# Mutating a nanobody against a Haloferax DUF7344 protein

The target was a DUF7344 domain-containing protein from Haloferax.

Target sequence: MVAAAPPRLDEAFDALGNVHRRRLLMGLRRRRRARLDAATRDAAGGGGRDRDRLKVELFHVHLPKLADAGFVEWNRRRGSVACGPRFDEIEPLLRFLDEDAGELSAGGCD

Starting nanobody, numbered sequentially like the target: QVQLQESGGGLVQPGGSLRLSCAASGTENRYSALGWYRQAPGKERELVASINRKGSPLYAESVEGRFTISRDNVKNTLYLQMNSLKPEDTAMYYCRDNDRDSWGQGTQVTVSS

Every structure and outcome here was computed, and none was measured.

## 1. S56Q and N98Y

The nanobody's Ser56, in CDR2, grazed target Phe59, His60 and Arg76. Its Asn98, in CDR3, packed against target Arg53 and Val56 and made a backbone hydrogen bond to Arg53. Predicted affinity fell sharply from that of the starting design, which remained the reference. No reliable pose emerged to show which larger side chain was responsible.

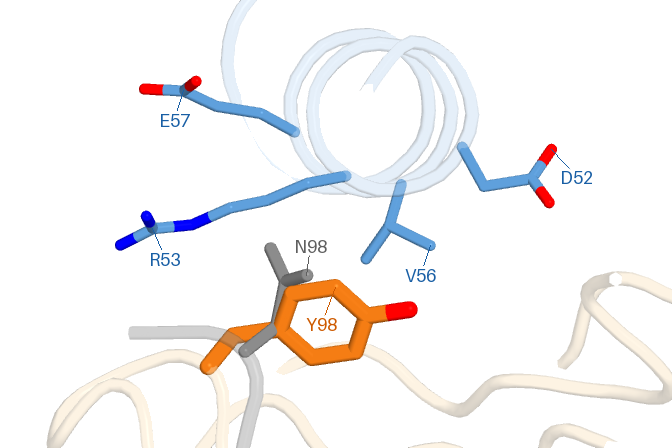
N98Y laid onto the reference pose near target Arg53 and Val56, with the old side chain gray, the new one orange and target residues blue. These views use one predicted model apiece and draw its polar contacts as dashes; the text goes by what most predictions agree on, which may be fewer bonds.

## 2. N98F and D99T

Nanobody Asn98 and Asp99 both hydrogen-bonded through the backbone to target Arg53. This variant scored far below the reference. Its pose was uncertain, leaving the cause open.

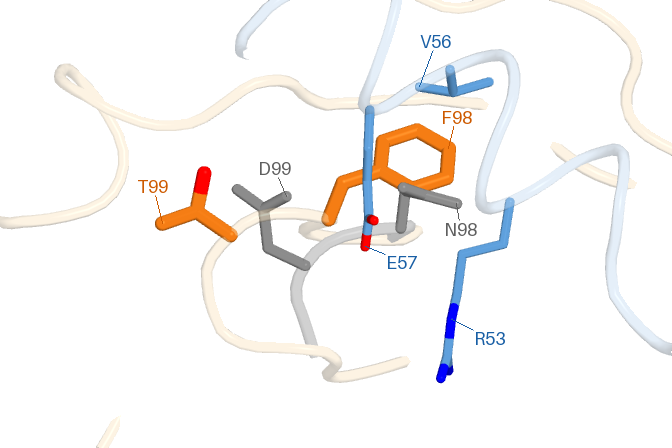
N98F and D99T beside target Arg53, Val56 and Glu57.

## 3. I51F and D101E

Ile51 in CDR2 only brushed target His60, while Asp101 in CDR3 formed a salt bridge with target Arg53. The pair was predicted to be very damaging, and no dependable pose was found. Glutamate keeps the charge, so its extra reach or the bulk of phenylalanine may have been the problem.

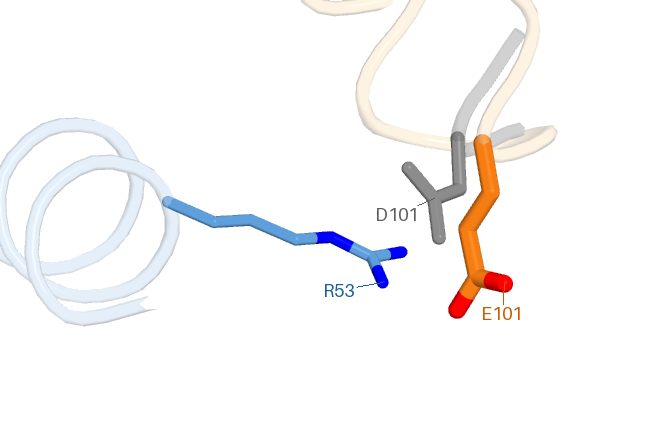
D101E laid onto the reference pose beside target Arg53.

## 4. S56N and R100L

Nanobody Ser56 lay at the fringe of target Phe59, His60 and Arg76, and Arg100 in CDR3 had no lasting contact. Predicted affinity increased, making this variant the reference. Asn56 now packed against target Arg76, while Leu100 made no steady contact. The new packing may have helped, as may removing a positive charge from the loop facing target Arg53.

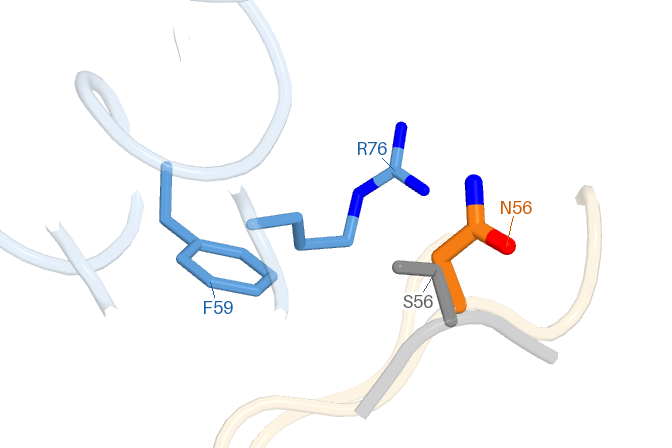
S56N beside target Phe59 and Arg76.

## 5. N52Q, P57V and R96Q

In CDR2, Asn52 packed on target His60 and Pro57 skimmed target Phe59. Arg96 in CDR3 formed a salt bridge with target Asp50 and lay against the like-charged Arg53. The variant scored well below the reference. Gln52 still met His60 and Val57 made only light contacts, but Gln96 lost hold of the target, so the missing salt bridge was a plausible cause.

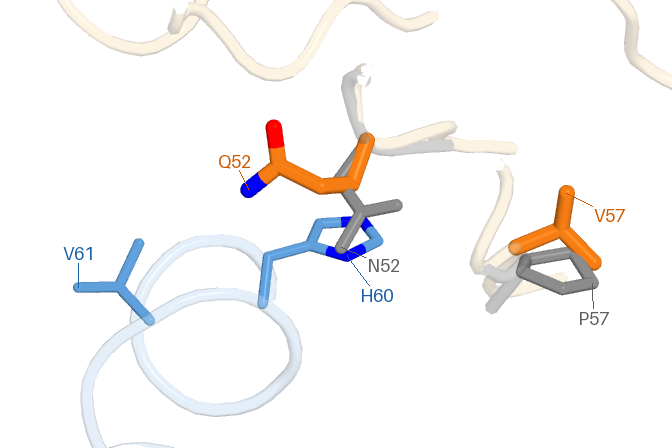
N52Q and P57V near target His60 and Val61.

## 6. N52D and N98F

Nanobody Asn52 rested on target His60, and Asn98 on target Arg53 and Val56. Predicted affinity decreased. Asp52 added a hydrogen bond to His60, Phe98 kept the old contacts, and nanobody Leu58 reached target Lys55. However, nanobody Asp99 lost its backbone bond to Arg53 and Asp101 its packing there, which may have outweighed the gains.

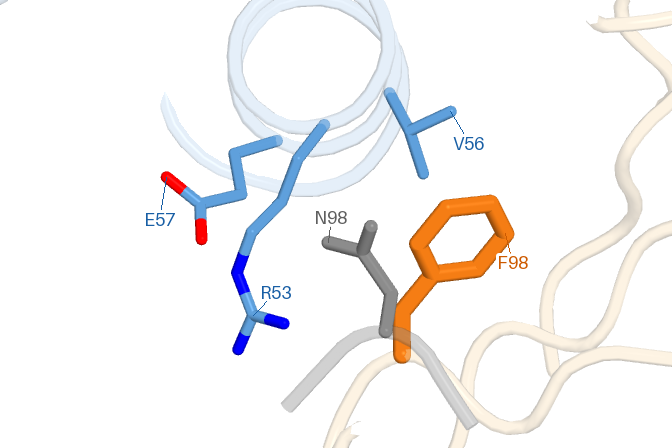
N98F beside target Arg53, Val56 and Glu57.

## 7. I51K, N52R, N56K and L58P

All four sites lay in CDR2: Ile51 and Asn52 by target His60, Asn56 against Arg76, and Leu58 against Val56 and Phe59. The combination was predicted to be highly damaging. No credible pose resulted. Three new positive charges near histidine and arginine could have been unfavorable, and proline could have distorted the backbone while removing leucine's hydrophobic contact.

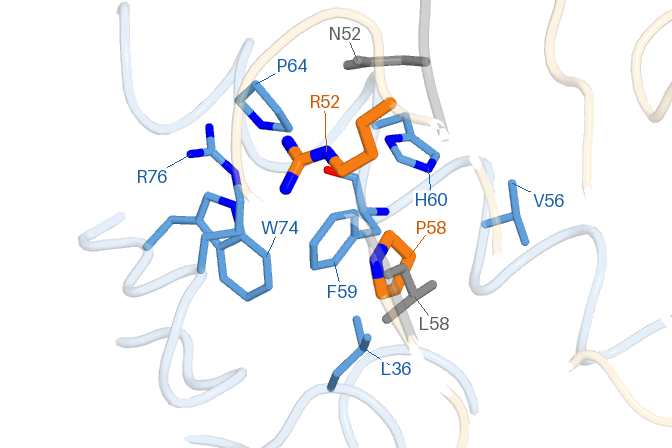
L58P and N52R laid onto the reference pose near target Val56, Phe59, His60 and Arg76.

## 8. P57T and N98F

Nanobody Pro57 made slight contact with target Phe59, and Asn98 sat on target Arg53 and Val56. A steep decrease in predicted affinity followed. The complex could not be modelled confidently, so no contacts were available to explain it.

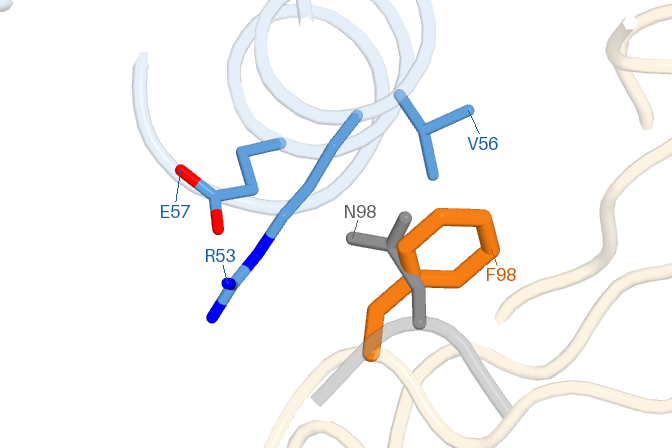
N98F near target Arg53 and Val56.

## 9. S50N, L58M and N98D

Nanobody Ser50, Leu58 and Asn98 all packed on target Val56. Ser50 also hydrogen-bonded to His60, while Leu58 touched Phe59 and Asn98 bonded to Arg53. This variant scored far below the reference and had no trustworthy pose. Changing three neighbors of one valine, including adding a charge, may have spoiled the fit around it.

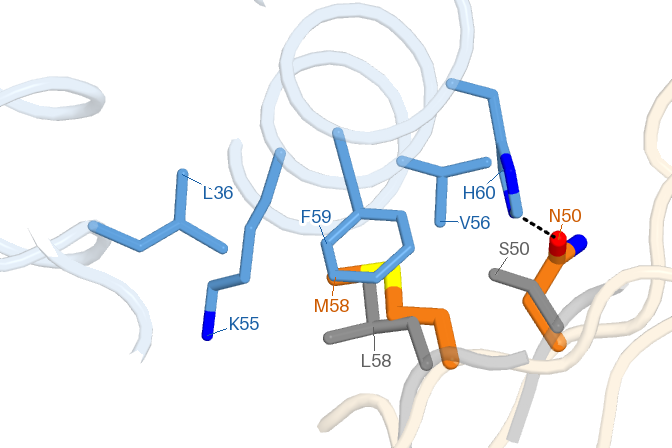
L58M and S50N near target Val56, Phe59 and His60.

## 10. G55L and N98F

Gly55 in CDR2 had no persistent contact, whereas nanobody Asn98 engaged target Arg53 and Val56. Predicted affinity dropped greatly. The nanobody shifted, and Phe98 retained only Val56. Nanobody Lys54 gained a salt bridge to target Asp68, and Asn56 a hydrogen bond to Arg76. These apparently could not offset framework Leu47 leaving target Asp52 and nanobody Ser50 leaving Val56.

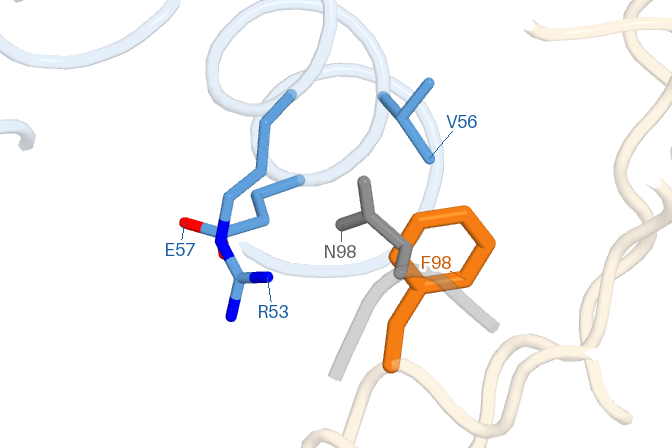
N98F with target Arg53, Val56 and Glu57.

## 11. N52D and D99S

Nanobody Asn52 packed on target His60, and Asp99 made a backbone bond to target Arg53. The mutations were predicted to be tolerated, with little net change, and the reference was kept. Asp52 again hydrogen-bonded to His60, but Ser99 only grazed Arg53, and nanobody Arg96 and Asp101 stopped packing on it. Gains and losses may have cancelled.

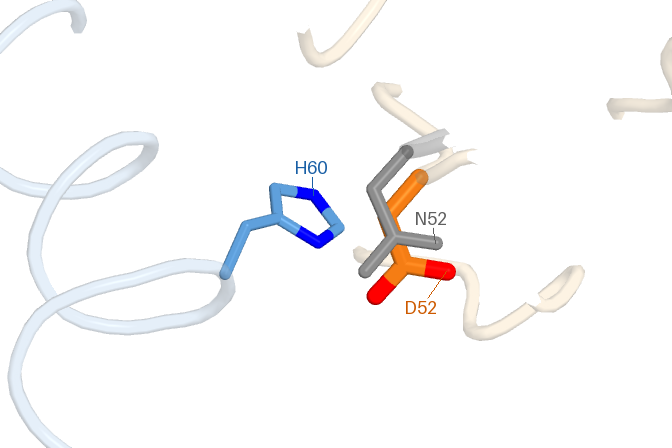
N52D beside target His60.

## 12. P57F, L58Y, R96A and N98I

Nanobody Pro57 and Leu58 bordered target Phe59, Leu58 and Asn98 covered Val56, and Arg96 paired with target Asp50. Together the mutations were predicted to be severely damaging. No convincing pose was obtained. Alanine cannot form the salt bridge, and two new aromatic rings may have crowded CDR2.

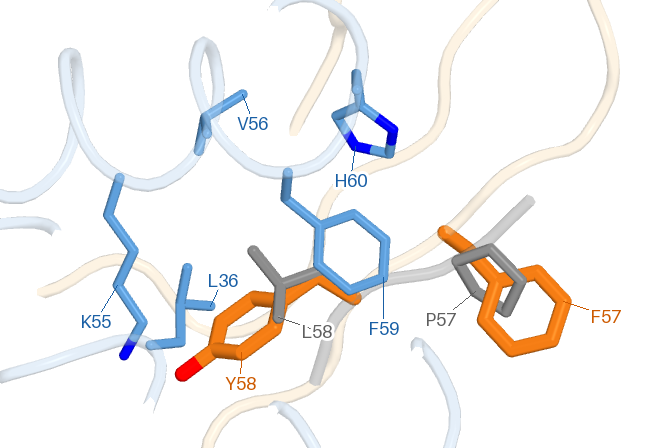
L58Y and P57F laid onto the reference pose near target Val56, Phe59 and His60.

## 13. Y31G, N52D and D99N

Tyr31 in CDR1 had no stable contact, nanobody Asn52 lay on target His60, and Asp99 bonded to target Arg53. The variant scored above the reference and replaced it. Gly31 stayed clear of the target, and nanobody Arg96 and Asn98 lost packing on Arg53. Asp52 gained the His60 hydrogen bond while Asn99 preserved the backbone bond lost in variants 6 and 11. Having both may have mattered, though Y31G could also have contributed.

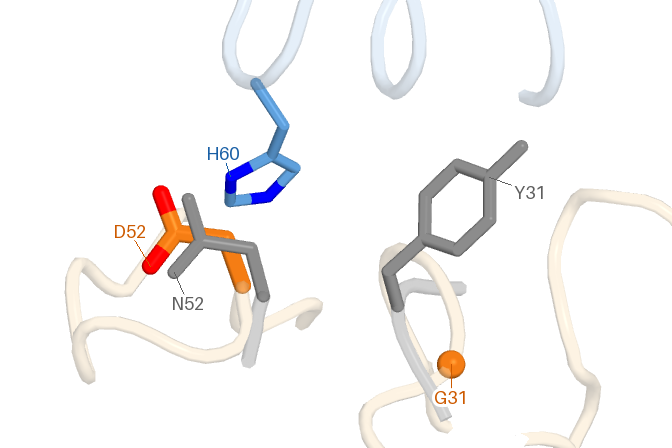
N52D and Y31G, with target His60.

## 14. A33H, D52E, P57A and L100I

Ala33 in CDR1 and Asp52 in CDR2 both packed on target His60, with Asp52 also hydrogen-bonding to it. Nanobody Pro57 and Leu100 lightly touched target Phe59 and Arg53, respectively. Predicted affinity decreased markedly. His33 reached target Val61 too, Ala57 still brushed Phe59, and Ile100 lost contact. Glu52 kept the packing but lost the hydrogen bond, suggesting that it was too long.

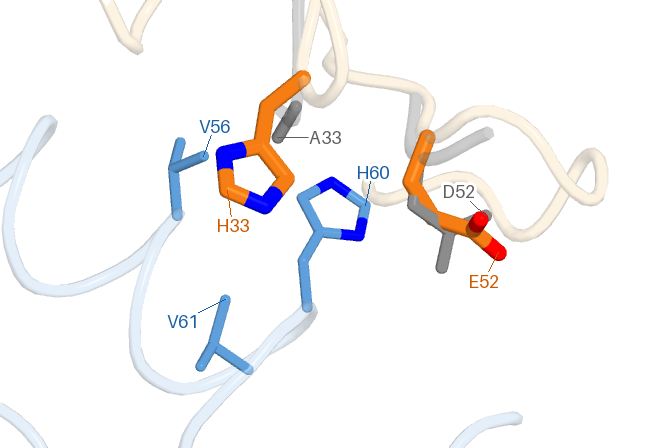
A33H and D52E near target Val56, His60 and Val61.

## 15. I51L, N98L and N99Y

Nanobody Ile51 skimmed target His60. Asn98 and Asn99 hydrogen-bonded to target Arg53, and Asn98 also packed on Val56. The variant fell far below the reference, without a reliable pose. Replacing both small polar residues with bulkier ones may have unsettled CDR3.

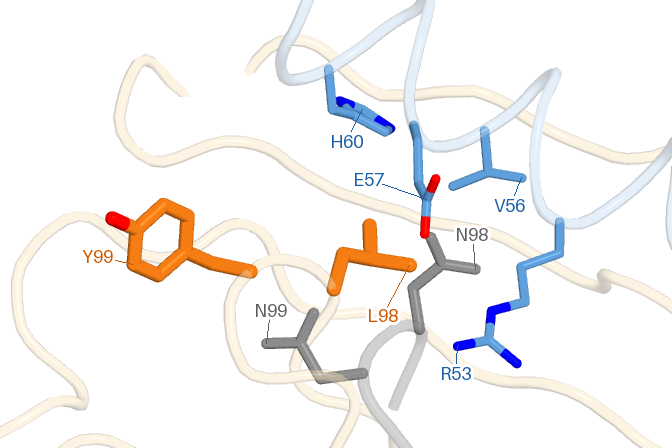
N98L and N99Y near target Arg53, Val56 and Glu57.

## 16. A33I, K54G, P57T and N98F

Nanobody Ala33 packed on target His60, Lys54 had no steady partner, Pro57 grazed target Phe59, and Asn98 contacted target Arg53 and Val56. This set was predicted to be advantageous and became the reference. Ile33 stayed on His60, Gly54 made no contact, and Thr57 still skimmed Phe59. Phe98 packed on both Arg53 and Val56 and kept a backbone bond, although nanobody Asn99 lost its own.

Larger nonpolar side chains may have covered the target better. Yet P57T with N98F had fared badly in variant 8, so their effect apparently depended on the surrounding mutations.

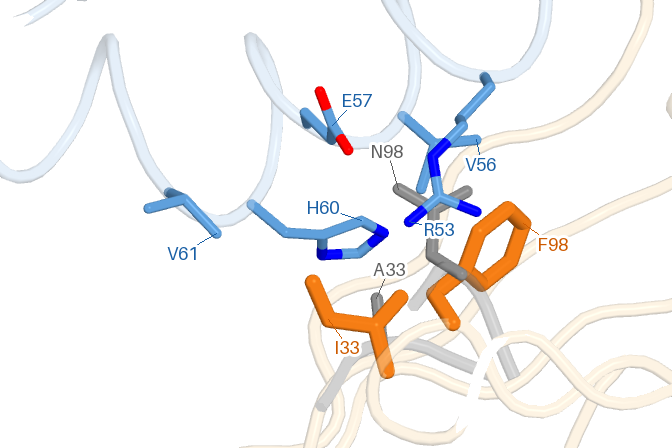
N98F and A33I near target Arg53, Val56 and His60.

## 17. I51V and F98W

Nanobody Ile51 brushed target His60, and Phe98 lay across target Arg53 and Val56. Predicted affinity went down. Both new residues kept these contacts, but the salt bridges from nanobody Arg96 to target Asp50 and from nanobody Asp101 to Arg53 disappeared. The larger tryptophan ring may have displaced those pairs.

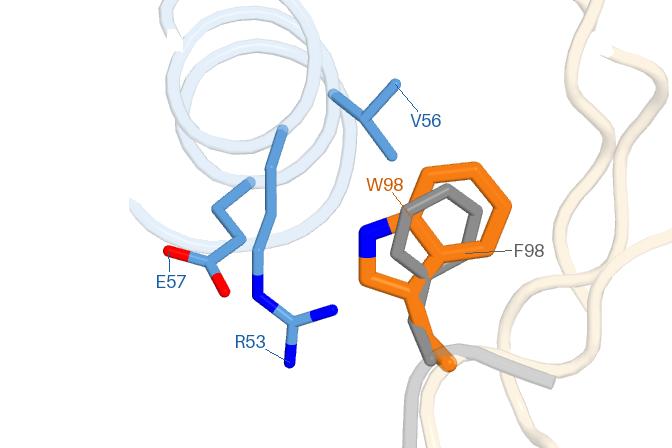
F98W beside target Arg53, Val56 and Glu57.

## 18. S50R, R96M and D101N

Nanobody Ser50 touched target Val56 and hydrogen-bonded to His60, while Arg96 and Asp101 supplied the two salt bridges. The mutations were predicted to be strongly damaging, and the pose was unresolved. Neutral replacements could form neither bridge, and arginine was probably too large for the serine's site.

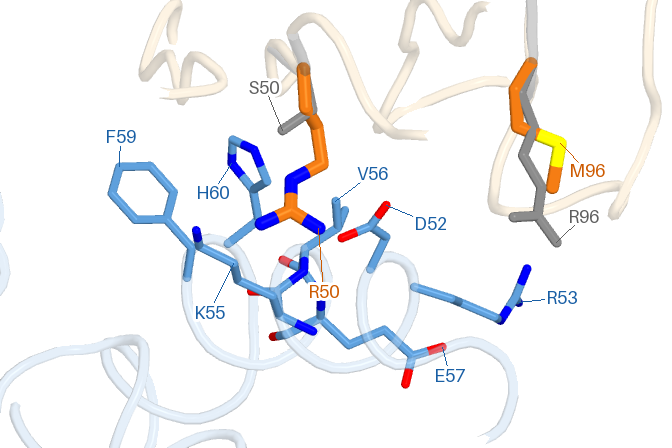
S50R and R96M laid onto the reference pose near target Arg53, Val56 and His60.

## 19. L58I and R96L

Nanobody Leu58 packed on target Lys55, Val56 and Phe59, and Arg96 paired with target Asp50. The variant scored far below the reference. Ile58 kept only Phe59, which nanobody Asn56 now also touched, and Leu96 merely grazed Arg53. Reduced packing and the lost salt bridge probably both counted.

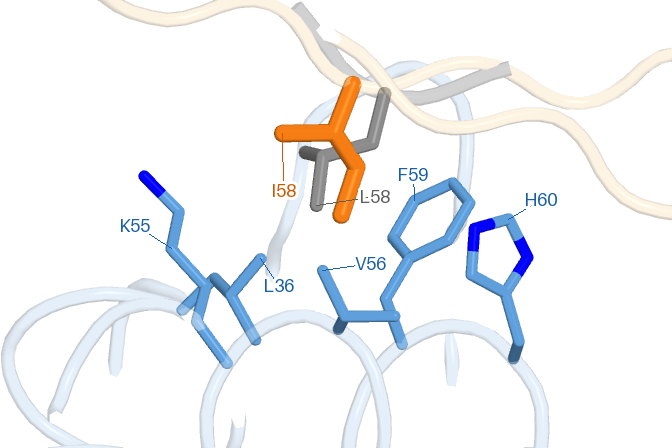
L58I near target Lys55, Val56 and Phe59.

## What this target wants from a binder

Variant 16 was the best design, with a confidently modelled interface and predicted affinity far above the start. It carried Y31G, A33I, N52D, K54G, S56N, P57T, N98F, D99N and R100L.

Final sequence: QVQLQESGGGLVQPGGSLRLSCAASGTENRGSILGWYRQAPGKERELVASIDRGGNTLYAESVEGRFTISRDNVKNTLYLQMNSLKPEDTAMYYCRDFNLDSWGQGTQVTVSS

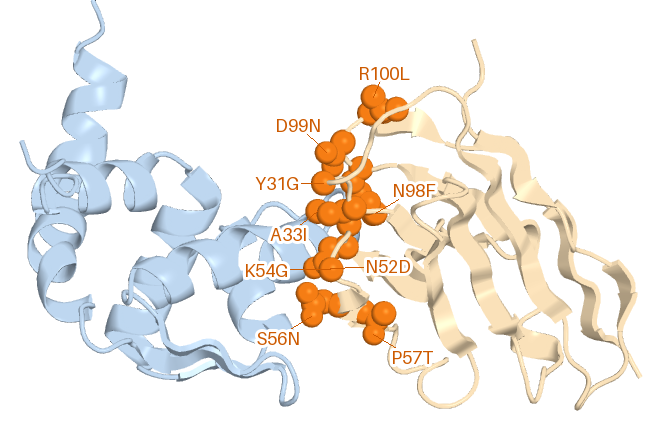
The final complex, with the target pale blue, the nanobody pale orange and side chains that differ from the start as orange spheres.

The predictions favored nonpolar cover for the target's helical patch: nanobody Leu47, Leu58 and Phe98 around Val56, with Leu58 extending to Phe59 and Leu47 also making a backbone bond to target Asp52. Target His60 suited short hydrogen-bonding partners, nanobody Ser50 and Asp52, with Ile33 packed alongside. At the edge, nanobody Asn56 rested on target Arg76.

They also favored two charge pairs, nanobody Arg96 with target Asp50 and nanobody Asp101 with target Arg53. Every variant that replaced either nanobody residue scored far lower.

The changes to avoid, by these predictions, were breaking those pairs, lengthening nanobody residues 50 or 52, replacing Leu58, and enlarging Phe98 to tryptophan. Phe98 itself was favored in only one combination. Since every variant carried several mutations, these preferences remain inferences about residues acting together.